Reading the interface of a minibinder against a GNAT acetyltransferase

The starting design is a helical minibinder of 73 residues that rests its second and third helices against the target, a GNAT family acetyltransferase from Halomonadaceae. All structures and binding outcomes here are computed predictions, not measurements.

Target sequence: MEIVPLADKKEFIAELAELHHAEWTHLNPSLTLEGRAEAIAESAGREGIPSIFIAVSGSQLVGSAALVQSDMDTKPDLSPWLAAVYVKEGFRHQGIATELIARCEDEAIRSHANTWYLYTEFASRLYEKLGWRHMERCEYKGVTVDVMCKQIAS

Starting binder sequence: NLSPEERRKLRKEMSVVARKVVEEYVELYRRGEISPGRIMRLGLEEYEPKLSPEAFKAFFKELNKLLRELADQ

Modelled complex:
């Protein structure tokens, strides 16, 4: 299993869009699959912000994570964000999310970020175990989310 | 627009429907074979054509709440 920039494996953009659409359409019900694929392509910088990293096992896409400038439009002063953390069903509980997050963290360090942010509907326990701390629980796009942060440099 | 009492009744009804959705997938979830986001999508796809817009909105919120509670266990 390897972690690579999506920019180096652009043939996976369409499949990644399908996986993200299946996972998060309820947060953006007007966003089409085509629109999602376009947004992924626009965010797929090879390095820096924005960038997207994918996990590949053999020839199979199994996960993603993104480093982006903005994520919650209600929190425009917070940047950068860990976003789009996804591991394919059947591949979970194998540390893949942790490796994807670590790769995004290395990129955030290279970009001289001091603190980075995320929001999550369901995964706050995972992020707590990875050293993220809770900032706020709020309603966003019709659902309750936890906003969390982590200091990048120790 | 619904009165507060009508909204409370609708929320209680949709909580029952949302609980059935969660109960259908909870074993798969505990085995790591399905995500809460996928359960949410499957539930929304099944029930959107069966519910009025107001009932669906309540169902959406109740399902999200139950999946958050499940993930926090």
């Amino acid at each position: 299993m390897e972690i690579v920039p999506l920019a180096d494996k652009k043939e996976f953009i369409a499949e990644l869009a399908e996986l993200h659409h299946a996972e998060w359409t309820h947060l953006n019900p007007s966003l089409t699959l085509e629109g999602r694929a376009e947004a992924i392509a626009e965010s797929a910088g090879r390095e820096g912000i924005p960038s997207i990293f994918i996990a590949v096992s053999g020839s199979q896409l199994v996960g993603s994570a993104a480093l982006v400038q903005s994520d919650m439009d209600t929190k425009p002063d917070l940047s950068p964000w860990l976003a789009a953390v996804y591991v394919k069903e059947g591949f979970r509980h194998q540390g893949i999310a942790t490796e994807l997050i670590a790769r995004c963290e290395d990129e955030a360090i290279r970009s001289h970020a001091n603190t980075w942010y995320l929001y999550t509907e369901f995964a706050s326990r995972l992020y707590e175990k990875l050293g993220w701390r809770h900032m706020e629980r709020c309603e966003y796009k019709g659902v309750t989310v936890d906003v969390m942060c982590k200091q990048i440099a120790s | 627009n619904l009165s507060p009492e009508e909204r409370r009744k609708l929320r209680k009804e949709m909580s029952v429907v949302a609980r059935k959705v969660v109960e259908e997938y909870v074993e798969l979830y505990r085995r790591g074979e399905i995500s809460p986001g996928r359960i949410m999508r499957l539930g929304l796809e099944e029930y959107e054509p069966k519910l009025s817009p107001e009932a669906f909105k309540a169902f959406f919120k109740e399902l999200n709440k139950l999946l958050r509670e499940l993930a926090d266990q």

The binder's second helix lies against target Ala22 and His26, and the loop before it reaches Glu23 and Glu89. The third helix runs along target residues 139 to 144 and on to Arg125. Binder Pro36, Leu67, Arg68 and Ala71 gather around target Phe122.

Would Asp72Gln disrupt binding to the target? No, it is predicted to enhance binding. Near the end of the third helix, Asp72 makes a backbone hydrogen bond to target Arg125. Glutamine keeps it, packs against Arg125 and adds hydrogen bonds to Ser124 and Arg125, probably helped by its longer reach. This variant becomes the best design so far.

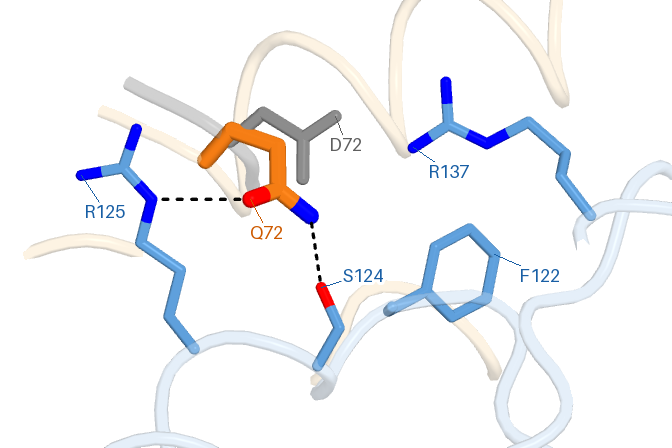
Asp72Gln near target Ser124 and Arg125, with the old side chain gray, the new one orange and target residues blue. These views use one predicted model apiece and draw its polar contacts as dashes; a bond that most other predictions lack is treated as absent in the text.

Can Arg30Pro be regarded as beneficial for engaging the target? No, it is predicted to be highly detrimental, and the variant has no reliable placement. Arg30, in the first helix, only grazes target His93, so contacts explain little. Proline lacks a backbone NH and may distort the helix. Gln72 remains the only change kept.

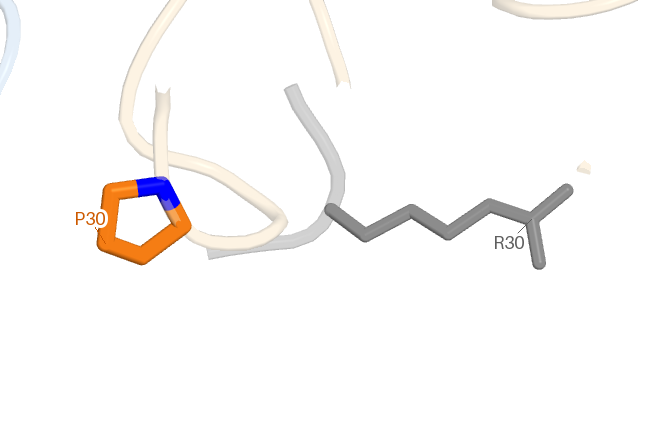
Arg30Pro overlaid on the earlier pose, with no target residue close enough to draw.

How does Gly32Arg/Ile34Arg compare with the best design so far? It probably underperforms by a wide margin, with no dependable pose. In the binder's loop, Gly32 bonds backbone to backbone with target Gly90, while Ile34 brushes Glu89 and Arg92. The loop may need glycine's flexibility, or the new positive charges may be repelled by Arg92. Both changes are dropped.

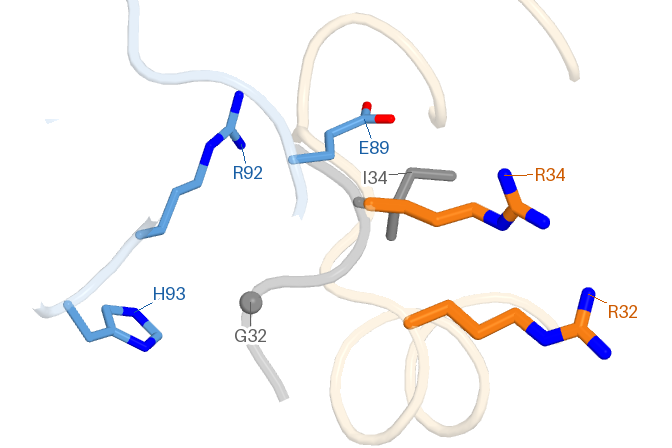
Gly32Arg/Ile34Arg overlaid on the earlier pose beside target Glu89, Arg92 and His93.

Would Gly32Ser/Arg38Asn/Lys61Leu/Arg68His disrupt binding? Yes, predicted binding is severely disrupted, and no clear pose emerges. Besides altering the loop glycine, the variant removes the charges that pair binder Arg38 with target Glu89, Lys61 with Glu139 and Arg68 with Asp146. Arg68 also bonds to the backbone of target Glu121 and Thr144 and packs against Phe122 and Thr144. Any of these could matter, and the variant is discarded.

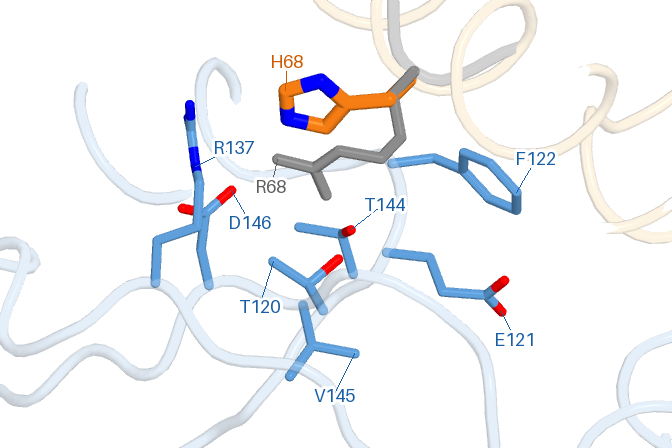
Arg68His overlaid on the earlier pose among target Glu121, Phe122, Thr144 and Asp146.

Is Ser35Ala/Leu67Met/Arg68Val/Gln72Arg beneficial? No, it is predicted to be very harmful, leaving the binder's position uncertain. Alanine lacks the hydroxyl with which Ser35 can bond to target Glu23, and valine cannot supply Arg68's polar contacts. Methionine reshapes a contact with Phe122, and Arg72 brings a like charge toward target Arg125. The blame cannot be divided, and nothing is kept.

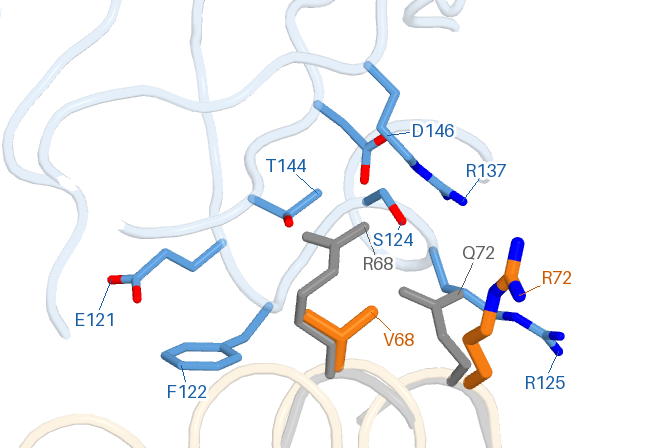
Arg68Val and Gln72Arg overlaid on the earlier pose near target Phe122, Arg125 and Asp146.

How does Arg30Ser/Pro36Val/Ala71Phe/Gln72Arg fare? It probably falls far short of the best design so far, and cannot be placed with confidence. Binder Pro36 and Ala71 both touch target Phe122, where a different shape or a bulky ring may not fit. Arg72 could again be repelled by Arg125, while Arg30 has little contact to lose. These changes are set aside.

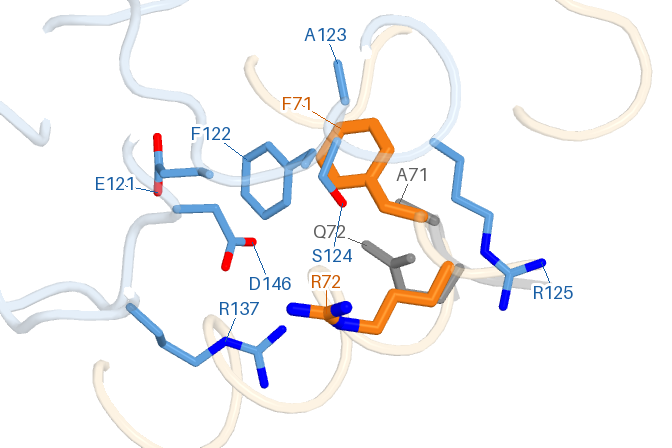
Ala71Phe and Gln72Arg overlaid on the earlier pose near target Phe122 and Arg125.

Would Arg38Tyr/Arg41Ile/Leu67Ile/Arg68His disrupt binding? Yes, the prediction is a large loss, without a settled pose. Binder Arg41 packs against target Ala22 and bonds to the backbone of His21, a bond isoleucine's side chain cannot make. The charges at 38 and 68 go too, and Ile67 presents a different branching to Phe122. The combined loss may be too much, and none is retained.

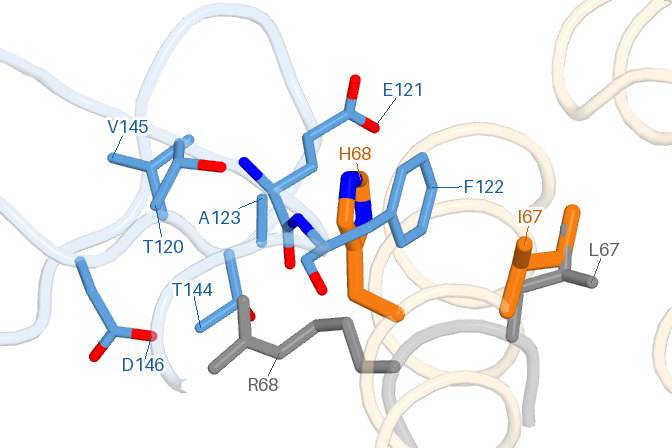
Leu67Ile and Arg68His overlaid on the earlier pose near target Glu121, Phe122 and Thr144.

Does Gly32Asn/Ser35Asp/Arg68Thr/Gln72Tyr help engage the target? No, it is predicted to be strongly detrimental, and no trustworthy pose results. Asp35 would put a negative charge beside target Glu23, and Thr68 is probably too short to reach arginine's partners. The loop glycine and Gln72's bonds are at risk as well, so no single cause stands out. The variant is dropped.

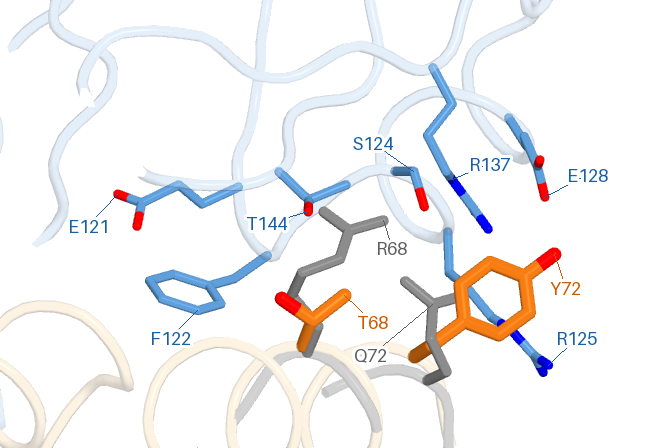
Arg68Thr and Gln72Tyr overlaid on the earlier pose near target Phe122, Arg125 and Thr144.

How does Arg38Ser/Arg68Lys measure up? It probably does far worse than the best design so far, with no convincing placement. Ser38 gives up the charge that pairs with target Glu89. Lys68 stays positive but lacks arginine's flat guanidinium group, which can donate hydrogen bonds in several directions. Charge alone may not suffice at 68, although the two changes cannot be separated. Neither is kept.

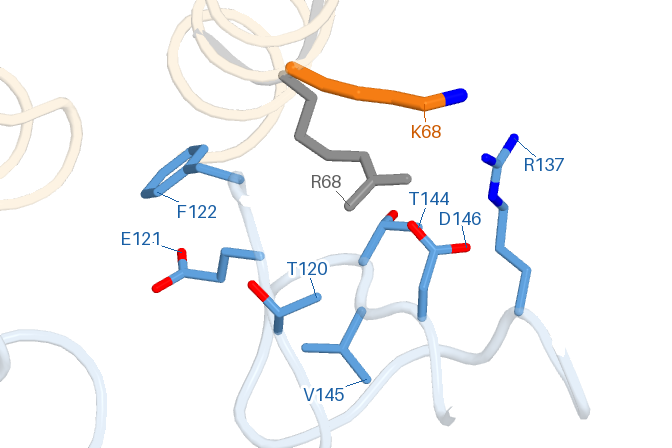
Arg68Lys overlaid on the earlier pose among target Glu121, Thr144 and Asp146.

Would Phe60Arg/Asn64His disrupt binding? No, it greatly enhances predicted binding. In the third helix, Phe60 packs against target His26, Gly142 and Val143, whereas arginine hydrogen bonds to the backbone of His26 and Lys141. His64 keeps asparagine's bond to Glu121 and gives up one to the Thr144 backbone, but its ring spreads the packing from Val143 to Glu121, Phe122 and Thr144. Binder Ser35 also picks up a backbone bond to Glu89. The two changes share the credit and become part of the best design so far.

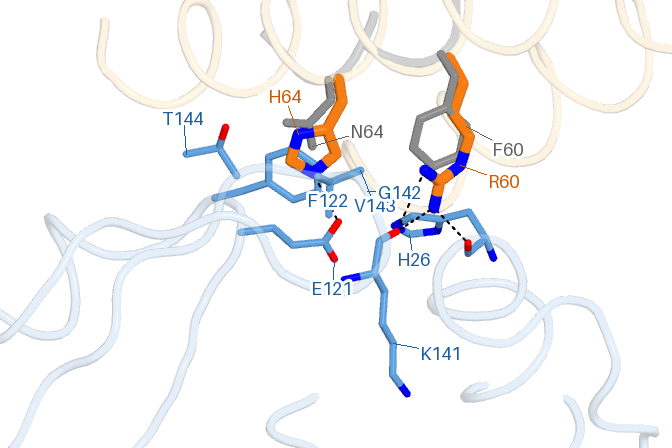
Phe60Arg/Asn64His among target His26, Glu121, Phe122 and Lys141 to Thr144.

Can Arg60Tyr/Ala71Glu be regarded as beneficial? No, it is predicted to be detrimental. Tyr60 keeps the bond to target His26 and packs against His26 and Val143, but loses the bond to Lys141. Glu71 still touches Phe122, now placing a charge by a nonpolar ring. Elsewhere, binder Lys61 gains a bond to the Gly142 backbone and His64 loses contact with Thr144. Either change could be responsible, and Arg60 and Ala71 stay.

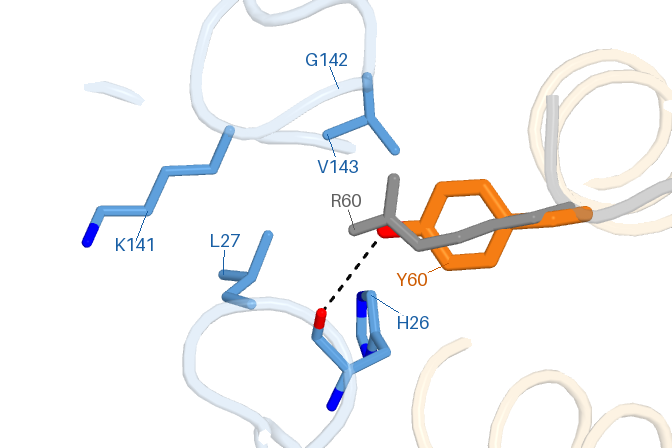
Arg60Tyr beside target His26, Lys141 and Val143.

How does Ser35Thr compare with the best design so far? It probably matches it. Threonine preserves the loop's hydrogen bond to target Glu23 and trades the backbone bond to Glu89 for packing against Glu89 and Arg92. The shared hydroxyl likely explains the tolerance. Ser35 stays for now.

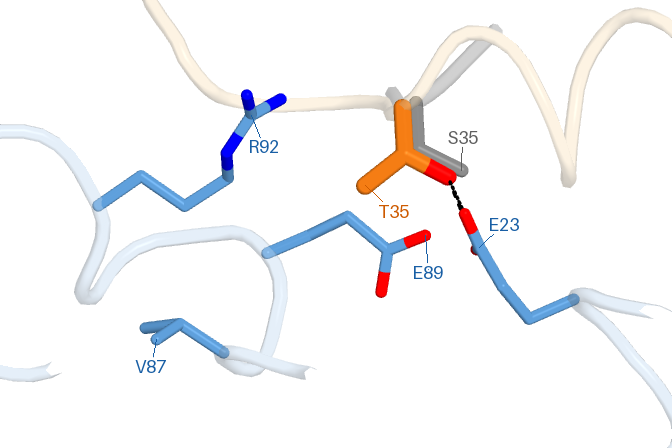
Ser35Thr beside target Glu23, Glu89 and Arg92.

Would Ser35Thr/Arg38Val/Glu46Arg/Gln72Asp disrupt binding? No, predicted binding improves. Thr35 bonds to and packs against target Glu23, without the backbone bond to Glu89. Val38 abandons the salt bridge to Glu89 for a nonpolar contact with Ala22, and binder Arg41 shifts its hydrogen bond from the backbone of His21 to that of Ala22. Position 46 makes no lasting contact either way. The restored Asp72 loses the bond to Ser124 but forms a salt bridge with Arg125.

Since Thr35 alone made little difference, the gain probably involves the other changes. The result also shows that Arg38 is dispensable here, which casts more suspicion on Lys68 in the Arg38Ser/Arg68Lys variant. All four changes are carried forward.

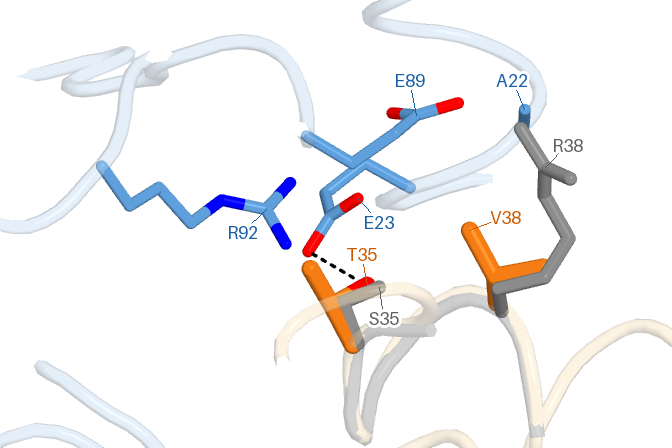
Ser35Thr and Arg38Val near target Ala22, Glu23 and Glu89.

Is Glu33Leu/Val38Ile/His64Asn/Arg68Gln beneficial? No, it is predicted to be markedly detrimental. Leu33 still only grazes target Glu89, and Ile38 still meets Ala22. Asn64 regains its bond to the Thr144 backbone but packs only against Val143. Gln68 keeps the bonds to the target backbone and adds one to Arg137, yet loses the Asp146 salt bridge and the packing on Thr144. The losses at 64 and 68 plausibly outweigh these gains and binder Arg60's new contacts with Gly142 and Val143. The variant is discarded.

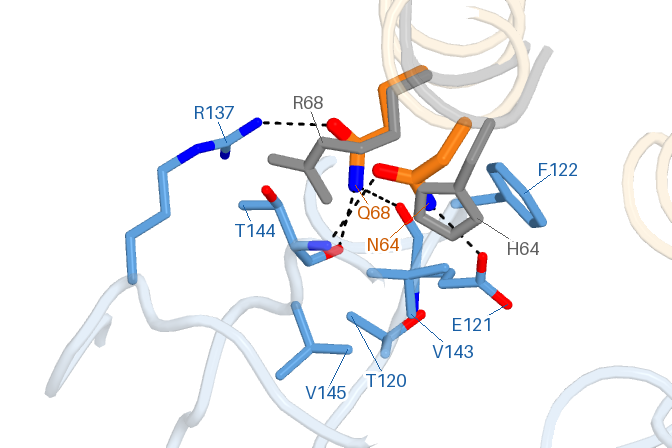
His64Asn and Arg68Gln among target Glu121, Phe122, Arg137 and Thr144.

How does Gly37Tyr/His64Arg fare? It probably underperforms badly, and its pose is unresolved. Gly37, in the second helix, sits just off target Ala22, Glu23, His26 and Phe122, where a tyrosine may find no room. Arg64 replaces a ring that fits among Glu121, Phe122, Val143 and Thr144 with a long charged chain. Either could spoil the fit, and neither is kept.

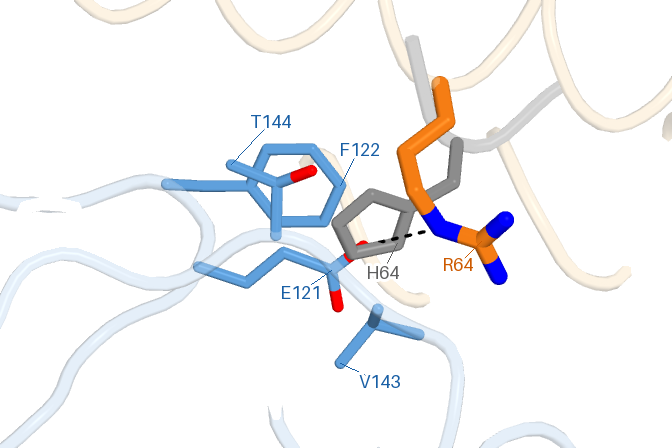
His64Arg overlaid on the earlier pose among target Glu121, Phe122, Val143 and Thr144.

Would Leu67Asn disrupt binding? Yes, predicted binding is sharply weakened. Asn67 still touches target Phe122, and binder Arg41 even gains a contact with Thr25, so the contacts alone do not explain the drop. A polar amide is likely a poor substitute for leucine against an aromatic ring. Leu67 stays.

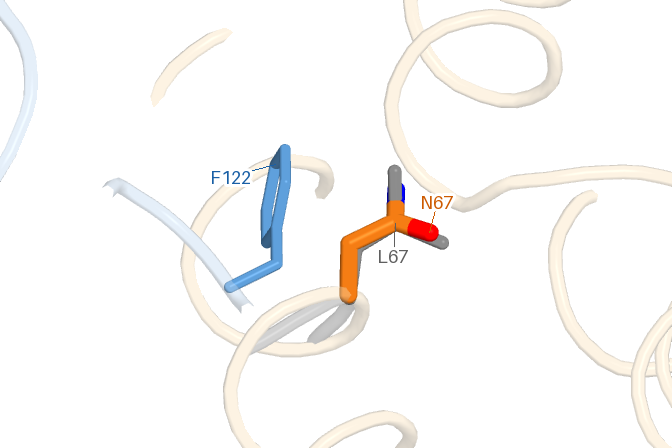
Leu67Asn beside target Phe122.

The best design overall carries Ser35Thr/Arg38Val/Glu46Arg/Phe60Arg/Asn64His, with position 72 back at aspartate. It is predicted to bind far better than the starting design, through a confidently modelled interface.

Final binder sequence: NLSPEERRKLRKEMSVVARKVVEEYVELYRRGEITPGVIMRLGLERYEPKLSPEAFKAFRKELHKLLRELADQ

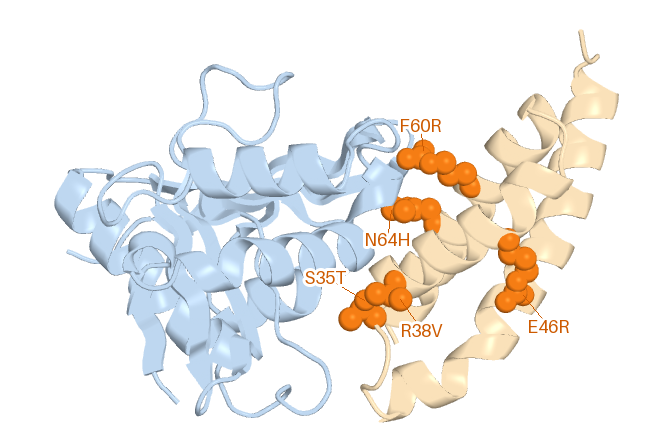
The final complex, with the target pale blue, the binder pale orange and side chains that differ from the start as orange spheres.

For this target, the predictions favor a nonpolar surround for Phe122, made of binder Pro36, Ala71 and especially Leu67. They favor Arg60 and His64 together, arginine reaching the backbone of target His26 and Lys141 while histidine bonds to Glu121 and packs around it. Arg68 appears worth keeping for its backbone bonds and salt bridge to Asp146, since every variant replacing it fares far worse, though always alongside other changes.

Around this core, the favored design has serine or threonine at 35 for target Glu23, Val38 and Arg41 against Ala22, Met40 and Leu44 against His26, Lys61 for Glu139, and aspartate or glutamine at 72 for Arg125. The predictions argue most directly against proline at 30 and asparagine at 67. More tentatively, they discourage replacing Gly32 or Gly37, adding bulk or charge at 71, and placing arginine at 72.